# Antibody variants against a Paludibacter MarR family regulator

The target is a MarR family DNA-binding transcriptional regulator from Paludibacter.

Target sequence (residues written without a prefix): MIQEKDLYRIKGLLSNNLCSNLKSPFNKTASLRKIRISSEQFQVLGFLRKGKPMSQKRLCELTRRDKPSVTRLLDKLEAKSLVKREADVTDKRIKNISITELGIREFEKVSHITDDLIKSAMEDIDSNQLLIFNSVLNNILNNLAVKAN

Starting antibody Fv (heavy chain H: and light chain L:, each numbered sequentially): VH: DVQLQESGPSLVKPSQTLSLTCSVTGDSEFGDNYSWIRKFPGNRLEYMGYVLESGNTFYNPSLKSRISITRDTSKNQYYLDLNSVTTEDTATYYCANLLLSYWGQGTLVTVSA VL: DIVLTQSPATLSVTPGNSVSLSCRASQSVGDYLHWYQQKSHESPRLLIKYATYRMSGIPSRFSGSGSGTDFTLSINSVETEDFGMYFCQQSSSEPLTFGGGTKLEIK

Predicted complex (target, then binder):
Amino acid sequence: MIQEKDLYRIKGLLSNNLCSNLKSPFNKTASLRKIRISSEQFQVLGFLRKGKPMSQKRLCELTRRDKPSVTRLLDKLEAKSLVKREADVTDKRIKNISITELGIREFEKVSHITDDLIKSAMEDIDSNQLLIFNSVLNNILNNLAVKAN
Amino acid sequence: DVQLQESGPSLVKPSQTLSLTCSVTGDSEFGDNYSWIRKFPGNRLEYMGYVLESGNTFYNPSLKSRISITRDTSKNQYYLDLNSVTTEDTATYYCANLLLSYWGQGTLVTVSA
Amino acid sequence: DIVLTQSPATLSVTPGNSVSLSCRASQSVGDYLHWYQQKSHESPRLLIKYATYRMSGIPSRFSGSGSGTDFTLSINSVETEDFGMYFCQQSSSEPLTFGGGTKLEIK
Repeated sequence: MIQEKDLYRIKGLLSNNLCSNLKSPFNKTASLRKIRISSEQFQVLGFLRKGKPMSQKRLCELTRRDKPSVTRLLDKLEAKSLVKREADVTDKRIKNISITELGIREFEKVSHITDDLIKSAMEDIDSNQLLIFNSVLNNILNNLAVKAN
Repeated sequence: DVQLQESGPSLVKPSQTLSLTCSVTGDSEFGDNYSWIRKFPGNRLEYMGYVLESGNTFYNPSLKSRISITRDTSKNQYYLDLNSVTTEDTATYYCANLLLSYWGQGTLVTVSA
Repeated sequence: DIVLTQSPATLSVTPGNSVSLSCRASQSVGDYLHWYQQKSHESPRLLIKYATYRMSGIPSRFSGSGSGTDFTLSINSVETEDFGMYFCQQSSSEPLTFGGGTKLEIK
């Protein structure tokens, strides 16, 4: 049975509090290390990090963002030489996105910061509780994705 | 974690092609992107080039006309070809991941008549 | 090409003492400067990435500092296992380049 104060905390966490509380320490560390990519750009590089090219449509699916939003992220990443966009050899209307060597190195640099932050945030949390938390989050995200389209 | 192992001849004659294989095992966090590096007598290290999983390559301009780095993804193997070698190409050759955090044990190649 | 100049070329130290190894870049590399150790008949071992990030499994007596053109690897209380070659390497510009190395040897 969920008490009203616990429901209020859950609503706050889902709406903004968790993201804000992780993003602020990340932004402070990234500023000190002079990191020049946003968290959204880092997410895109993460999907591309294996170096296998993928379509912009696939990136939209993975990021859960619309085409104009992904296009703006890719424009900024390409201007920084962190990704390349090339026409597909079989269908010139399709753009294939690949990470560059500089993009891989920049992703690795930011990953050191996020690993330290997440390790600190997860300190003393039982691994079984983290598995349950991850399952609950995925269920919530799936419920929202069904409603969106 | 990845493990890398170089293999190939230890002796090559001048003007021939030096051909080395890098065999890779394990799971790569940052994709299948690999580099070749060599260490000359006297402890000088030279970065030779890379091949990315996308197929993009880079070759050190000092070697550009002589070097080729290729891969066979079905065997998880990566190849270095260095054409027209001279005694100045005598070195220990290493394969490594792109980020240079995992290195093979190295193989000494001597170029001698 | 970016030239990395390491000094001194050889550094003799009594175990227990602390040392600093210098790496100077011919132009700014930001913090894209990395440190490796290589012992006789071994592969290079990555110690420090991005000037200051000590890799997992590297003893805390190793630390890095600097940015731009001047970098330092510090070893607090040198142990006998620390003797060998130390190289800096930059990843700011292609081709990637290495310094000439500093040999750390027992005094």

All structures and binding effects described here were computed, and none was measured in a laboratory.

## 1. H:Glu29Ser/L:Lys49Asn

In the starting design, the first baseline, H:Glu29 in CDR-H1 made a backbone hydrogen bond to Arg49, and framework residue L:Lys49 formed a salt bridge with Glu108. Predicted affinity was essentially unchanged, so the baseline stood. H:Ser29 kept the backbone bond, while L:Asn49 hydrogen-bonded to Glu108 and His112, perhaps compensating for the lost charge pair.

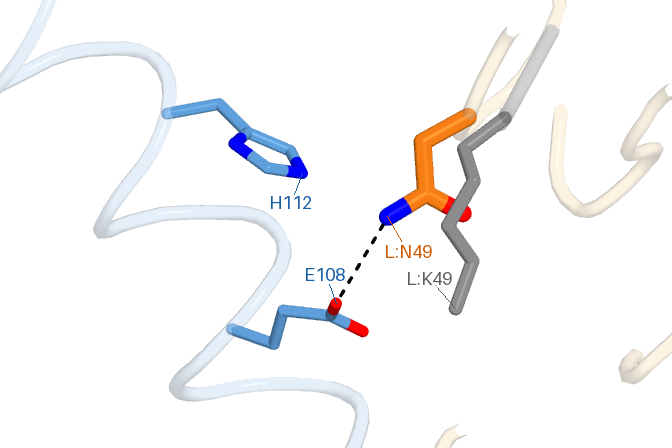
L:Lys49Asn beside Glu108 and His112, with the old side chain gray, the new one orange and target residues blue. Dashes in these pictures mark polar contacts in a single prediction; a bond that most other predictions lack is treated as absent in the text.

## 2. H:Glu29Asp/L:Tyr53Phe

H:Glu29 bonded to Arg49, and L:Tyr53 in CDR-L2 lay against Arg33 and His112. The pair was computed to be favorable and became the baseline. H:Asp29 preserved the bond, and L:Phe53 extended its packing to Ile113 and Asp116. Broader contact with this helical surface may have helped, although neither substitution was tested alone.

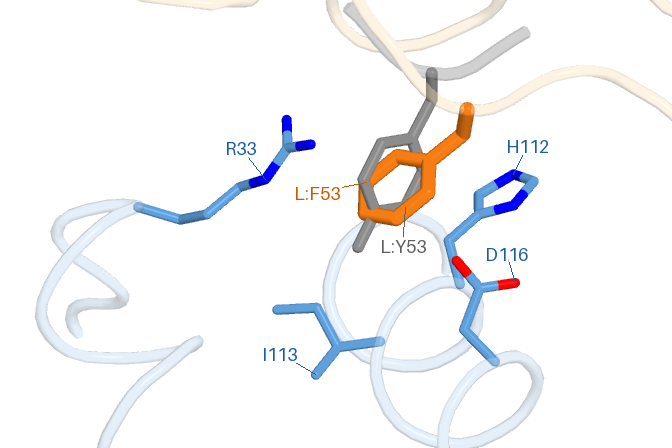
L:Tyr53Phe with Arg33, His112, Ile113 and Asp116.

## 3. H:Glu53Ala/L:Gly30Asp

H:Glu53 in CDR-H2 rested on Gly51 and Lys52, whereas L:Gly30 in CDR-L1 had no stable contact. Predicted affinity was higher, and both substitutions were carried forward. L:Asp30 formed a salt bridge with Lys34, H:Ala53 still touched Gly51, and H:Leu52 settled against Thr100. An added carboxylate beside the basic Arg33 and Lys34 was a plausible source of the gain.

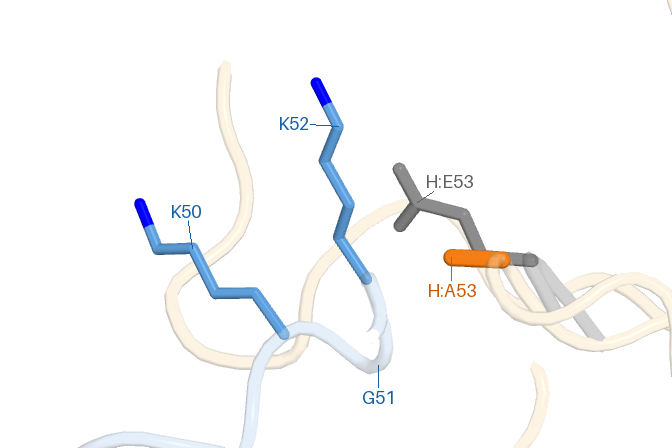
H:Glu53Ala near Lys50, Gly51 and Lys52.

## 4. H:Gly31Glu/L:Ser91Asp

H:Gly31 only grazed Lys50, and L:Ser91 in CDR-L3 packed against Arg105. The computed effect was neutral, and neither was retained. H:Glu31 brushed Arg49 and Lys50, and L:Asp91 stayed against Arg105. Neither acid formed a salt bridge, suggesting that opposite charges need suitable geometry as well as proximity.

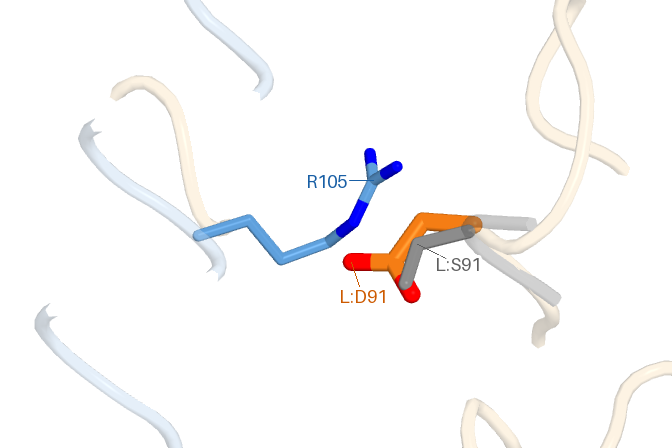
L:Ser91Asp beside Arg105.

## 5. H:Phe30Tyr/H:Leu52Ala

H:Phe30 lay on Phe107 and Glu108, and H:Leu52 on Thr100. Predicted affinity stayed level, leaving the baseline in place. H:Tyr30 additionally reached Ile104 and H:Ala52 touched Glu101 instead, but H:Ala53 and H:Ser54 lost their hold on the Gly51–Pro53 loop. The gains and losses may have cancelled.

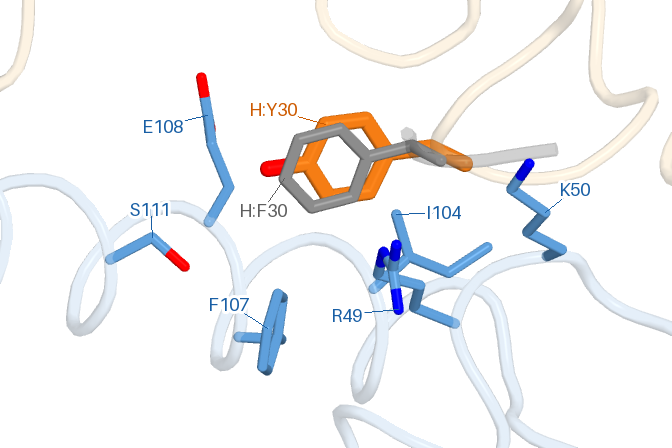
H:Phe30Tyr among Arg49, Lys50, Ile104, Phe107, Glu108 and Ser111.

## 6. H:Asp29Glu/H:Asn33Ser

H:Asp29 bonded to Arg49, while H:Asn33 hydrogen-bonded to the Lys50 backbone. The variant was computed to be neutral and was set aside. Both bonds disappeared, as did the H:Ser54 contacts with Gly51 and Pro53, and H:Leu52 gained Glu101. These bonds along the target loop therefore seemed dispensable.

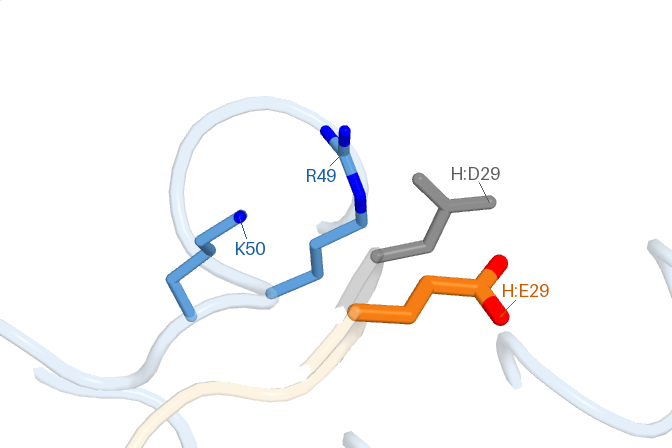
H:Asp29Glu near Arg49 and Lys50.

## 7. H:Phe30Met/H:Asn33Trp/L:Tyr50Arg

H:Phe30 touched Phe107 and Glu108, and H:Asn33 bonded to Lys50. L:Tyr50 in CDR-L2 hydrogen-bonded to Arg33, Glu108 and the Arg105 backbone, and packed against Glu108, Lys109 and His112. Predicted affinity was far lower, and the variant was rejected. No reliable complex emerged, so its contacts could not be interpreted. Replacing so well-connected a ring with a positive charge near Lys109 was a likely cost, though the heavy-chain substitutions may have contributed.

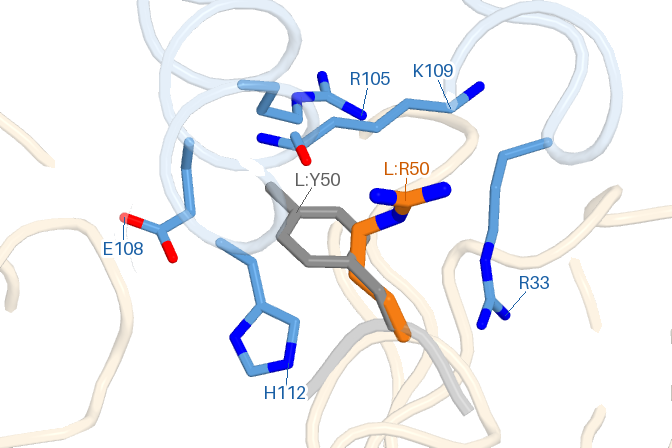
L:Tyr50Arg with Arg33, Arg105, Glu108, Lys109 and His112.

## 8. H:Asn33His/L:Phe53Tyr

H:Asn33 bonded to the Lys50 backbone, and L:Phe53 covered Arg33, His112, Ile113 and Asp116. With no appreciable change in predicted affinity, the baseline was kept. H:His33 bonded to the Arg49 backbone and packed against Ile104. L:Tyr53 matched the phenylalanine's contacts, suggesting that either ring fitted and that removing the hydroxyl did not by itself explain variant 2.

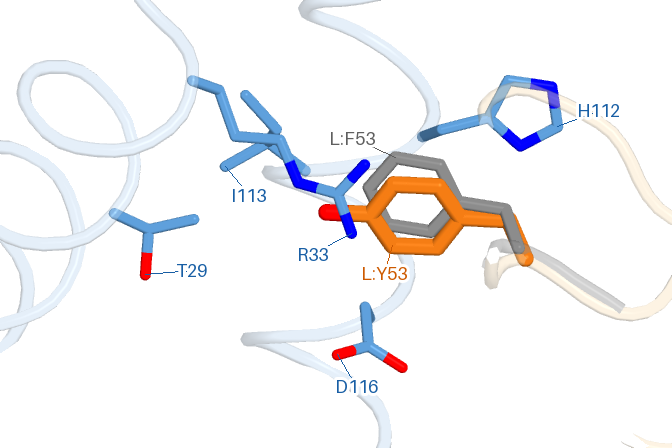
L:Phe53Tyr with Thr29, Arg33, His112, Ile113 and Asp116.

## 9. H:Leu99Asn/L:Asp30Gly/L:Thr52Trp

H:Leu99 in CDR-H3 packed against helical Ile104, Arg105 and Glu108. L:Asp30 paired with Lys34, and L:Thr52 hydrogen-bonded to Arg33. The combination was computed to be strongly unfavorable and was discarded. H:Asn99 retained only Glu108, now with a hydrogen bond, and the Lys34 salt bridge vanished. L:Trp52 lay against Arg33 and Ile113, but L:Asp31, L:Tyr50 and L:Phe53 all lost Arg33 contacts. The bulky indole may have disrupted that network, compounding the other losses.

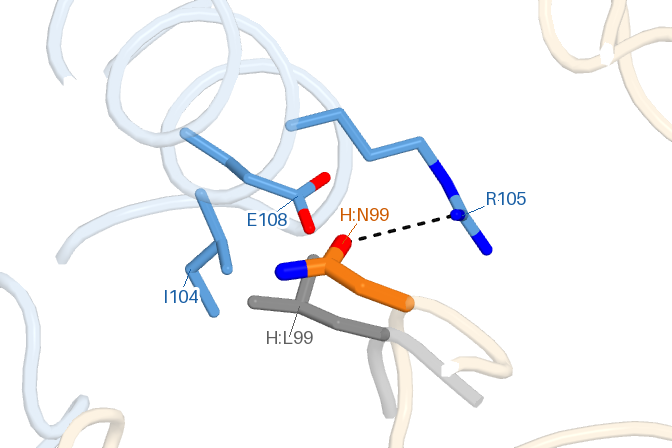
H:Leu99Asn beside Ile104, Arg105 and Glu108.

## 10. H:Tyr50Arg/H:Leu99Ala

H:Tyr50 in CDR-H2 rested on Glu101, and H:Leu99 on Ile104, Arg105 and Glu108. Predicted affinity was lower, so the baseline remained. H:Arg50 touched Glu101 without forming a salt bridge, and H:Ala99 scarcely reached Glu108. A methyl group was probably too small to cover the helix as leucine had.

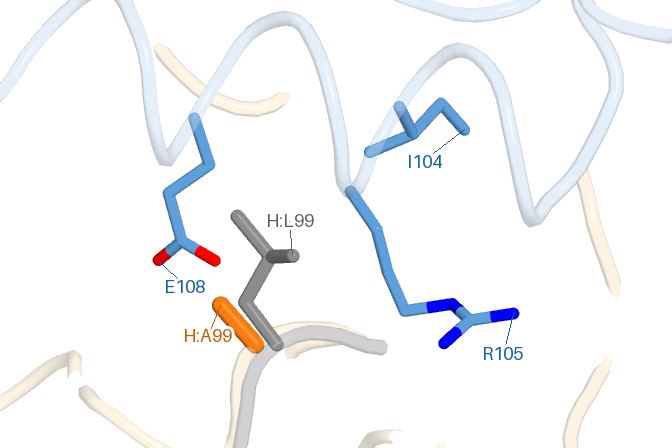
H:Leu99Ala beside Ile104, Arg105 and Glu108.

## 11. H:Ser54Thr/L:Phe53Val

H:Ser54 shared a backbone hydrogen bond with Gly51 and touched Pro53, while L:Phe53 spanned Arg33, His112, Ile113 and Asp116. These substitutions were computed to be unfavorable and were dropped. H:Thr54 only skimmed Gly51, and L:Val53 kept just His112. Since variants 5 and 6 had tolerated losing the H:Ser54 contacts, the missing aromatic ring was the likelier cause.

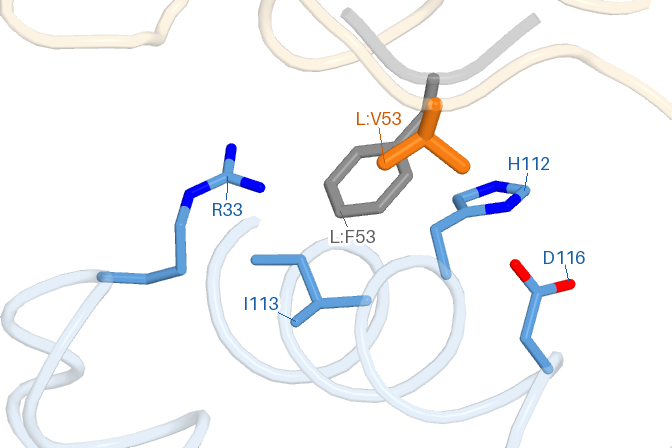
L:Phe53Val with Arg33, His112, Ile113 and Asp116.

## 12. H:Ser28Asp/H:Gly31Val

Both CDR-H1 residues made only marginal contact with Lys50. Predicted affinity was about the same, and the baseline held. H:Asp28 found no stable partner, while H:Val31 packed on Lys50 and Gly51 and formed a backbone bond with the latter. H:Asp29 and H:Phe30 lost their contacts, so the loop apparently traded one grip for another.

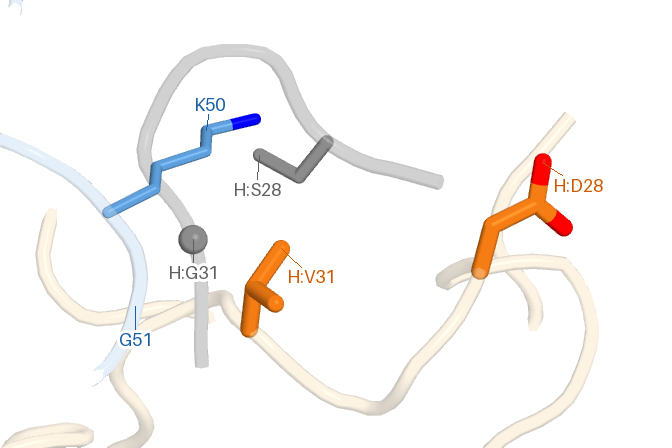
H:Ser28Asp/H:Gly31Val near Lys50 and Gly51.

## 13. H:Leu52Tyr/L:Tyr32Gln/L:Glu94Lys

H:Leu52 touched Thr100, L:Tyr32 in CDR-L1 hydrogen-bonded to Glu106 and lay on Lys109, and L:Glu94 in CDR-L3 sat near the like-charged Glu101. The variant had lower predicted affinity and was not adopted. L:Lys94 gained a salt bridge to Glu101, and H:Tyr52 added packing and a bond to that residue's backbone. However, L:Gln32 lost Glu106 and hardly reached Lys109, while H:Ser54 and L:Ser91 also lost contacts. Losing the tyrosine may have outweighed the improved charge pairing.

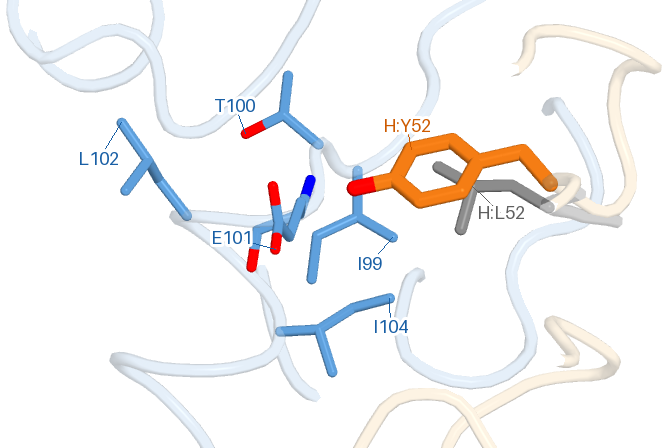
H:Leu52Tyr among Ile99, Thr100, Glu101, Leu102 and Ile104.

## 14. H:Leu99Lys/L:Tyr50Glu

H:Leu99 and L:Tyr50 both engaged the helix around Arg105 and Glu108, the tyrosine also reaching Arg33, Lys109 and His112. Computed affinity dropped sharply, and the baseline was retained. The binding mode was too uncertain to assign contacts. Charged side chains probably substituted poorly for this central packing, though the two effects could not be separated.

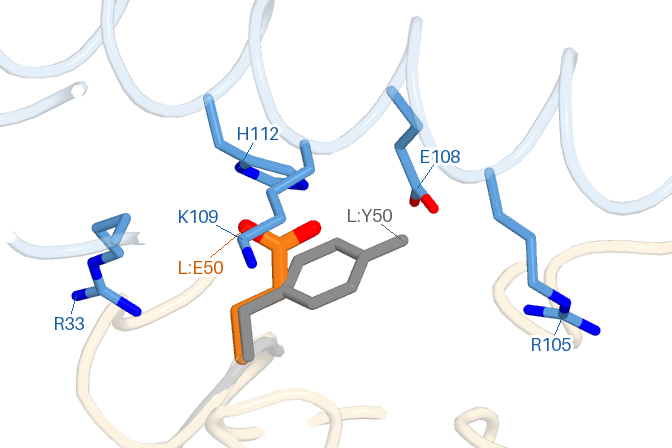
L:Tyr50Glu, laid onto the baseline's pose, with Arg33, Arg105, Glu108, Lys109 and His112.

## 15. H:Asp29Glu/H:Leu99Ile

H:Asp29 bonded to Arg49, and H:Leu99 lay against Ile104, Arg105 and Glu108. The pair was computed to make little difference and was not kept. H:Glu29 maintained the backbone bond. H:Ile99 packed only on Glu108, while H:Leu52 gained Glu101 and L:Lys49 gained His112. An aliphatic side chain of leucine's size thus seemed acceptable even with narrower contact.

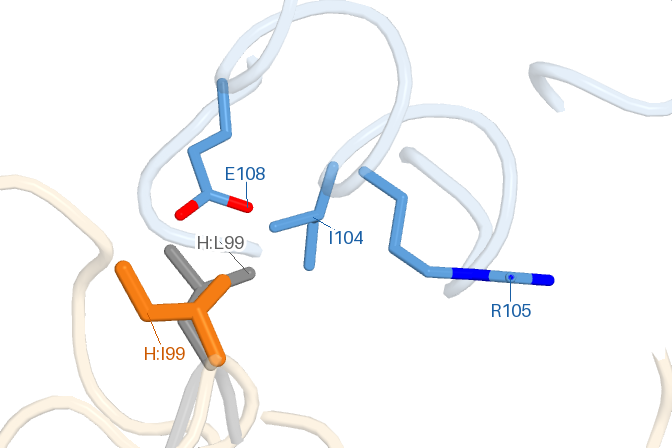
H:Leu99Ile beside Ile104, Arg105 and Glu108.

## 16. H:Phe30His/H:Asn33His/H:Asn56His

H:Phe30 rested on Phe107 and Glu108, H:Asn33 bonded to Lys50, and H:Asn56 in CDR-H2 grazed the strand residues Lys84 and Ser98. Predicted affinity was higher, making this the new baseline. H:His56 hydrogen-bonded to Glu86, H:His33 engaged the Arg49 backbone and Ile104, and H:His30 merely brushed Lys50. H:Asp32 gained a salt bridge with Lys50 and H:Gly31 a backbone bond with Gly51, while H:Asp29 and H:Ser54 lost their backbone bonds. H:His33 had brought no net gain in variant 8, so the benefit probably depended on the other substitutions or the combination.

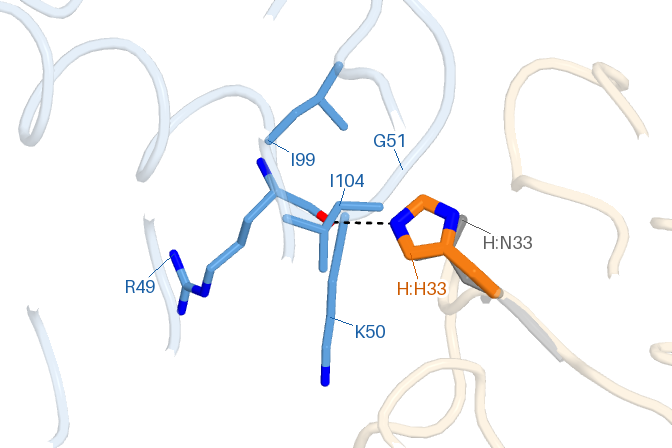
H:Asn33His with Arg49, Lys50, Gly51, Ile99 and Ile104.

## 17. H:Tyr50Leu/L:Tyr32Phe

H:Tyr50 packed against Glu101, and L:Tyr32 hydrogen-bonded to Glu106. The substitutions were computed to be highly unfavorable and were rejected. H:Leu50 still touched Glu101, but L:Phe32, lacking the hydroxyl, lost Glu106 and lay on Lys109. The H:Gly31 and H:Asp32 contacts also disappeared, although H:Asp29 regained Arg49. Either substitution could have been responsible, as both tyrosines had also been replaced in earlier variants with lower predicted affinity.

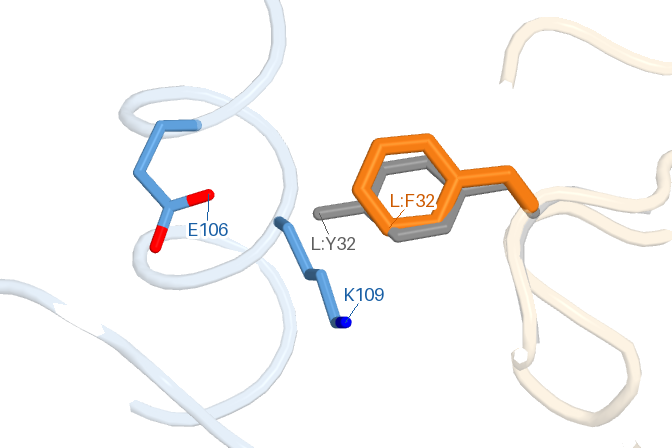
L:Tyr32Phe near Glu106 and Lys109.

## The final design and what the predictions favor

Variant 16 was the best overall, with a confidently modelled interface and far higher predicted affinity than the start. It carried H:Glu29Asp/H:Phe30His/H:Asn33His/H:Glu53Ala/H:Asn56His/L:Gly30Asp/L:Tyr53Phe.

Final sequences: VH: DVQLQESGPSLVKPSQTLSLTCSVTGDSDHGDHYSWIRKFPGNRLEYMGYVLASGHTFYNPSLKSRISITRDTSKNQYYLDLNSVTTEDTATYYCANLLLSYWGQGTLVTVSA VL: DIVLTQSPATLSVTPGNSVSLSCRASQSVDDYLHWYQQKSHESPRLLIKYATFRMSGIPSRFSGSGSGTDFTLSINSVETEDFGMYFCQQSSSEPLTFGGGTKLEIK

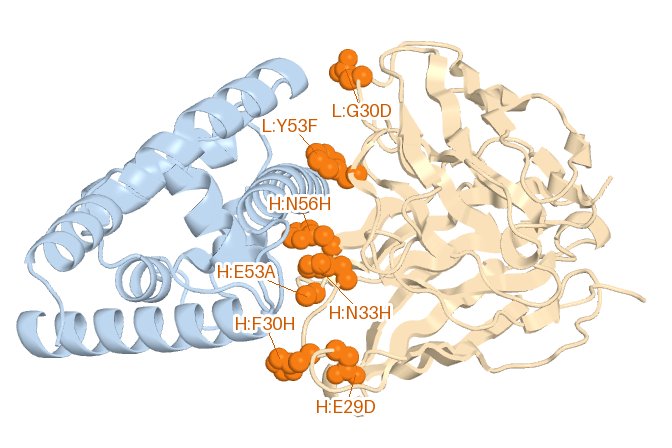
The final complex, with the target pale blue, the binder pale orange and side chains that differ from the start as orange spheres.

Because substitutions were always tested together, preferences at single positions remain inferences. Along the helix from Glu101 to Asp116, the predictions favored aromatic and aliphatic packing: tyrosine at L:50, phenylalanine or tyrosine at L:53, and leucine or isoleucine at H:99. They also favored keeping H:Tyr50 against Glu101 and L:Tyr32 bonded to Glu106.

Around that core, they favored acids that actually paired with basic residues: L:Asp30 with Lys34, L:Asp31 with Arg33 and Lys109, and H:Asp32 with Lys50. Small, polar L:Thr52 suited Arg33, and histidines at H:33 and H:56 reached the Arg49 backbone and Glu86. H:29 tolerated serine, aspartate or glutamate.

The predictions argued against charge at L:50, small or polar residues at H:99, valine at L:53, a bulky ring at L:52, and giving up an anchoring tyrosine for a new charge pair elsewhere.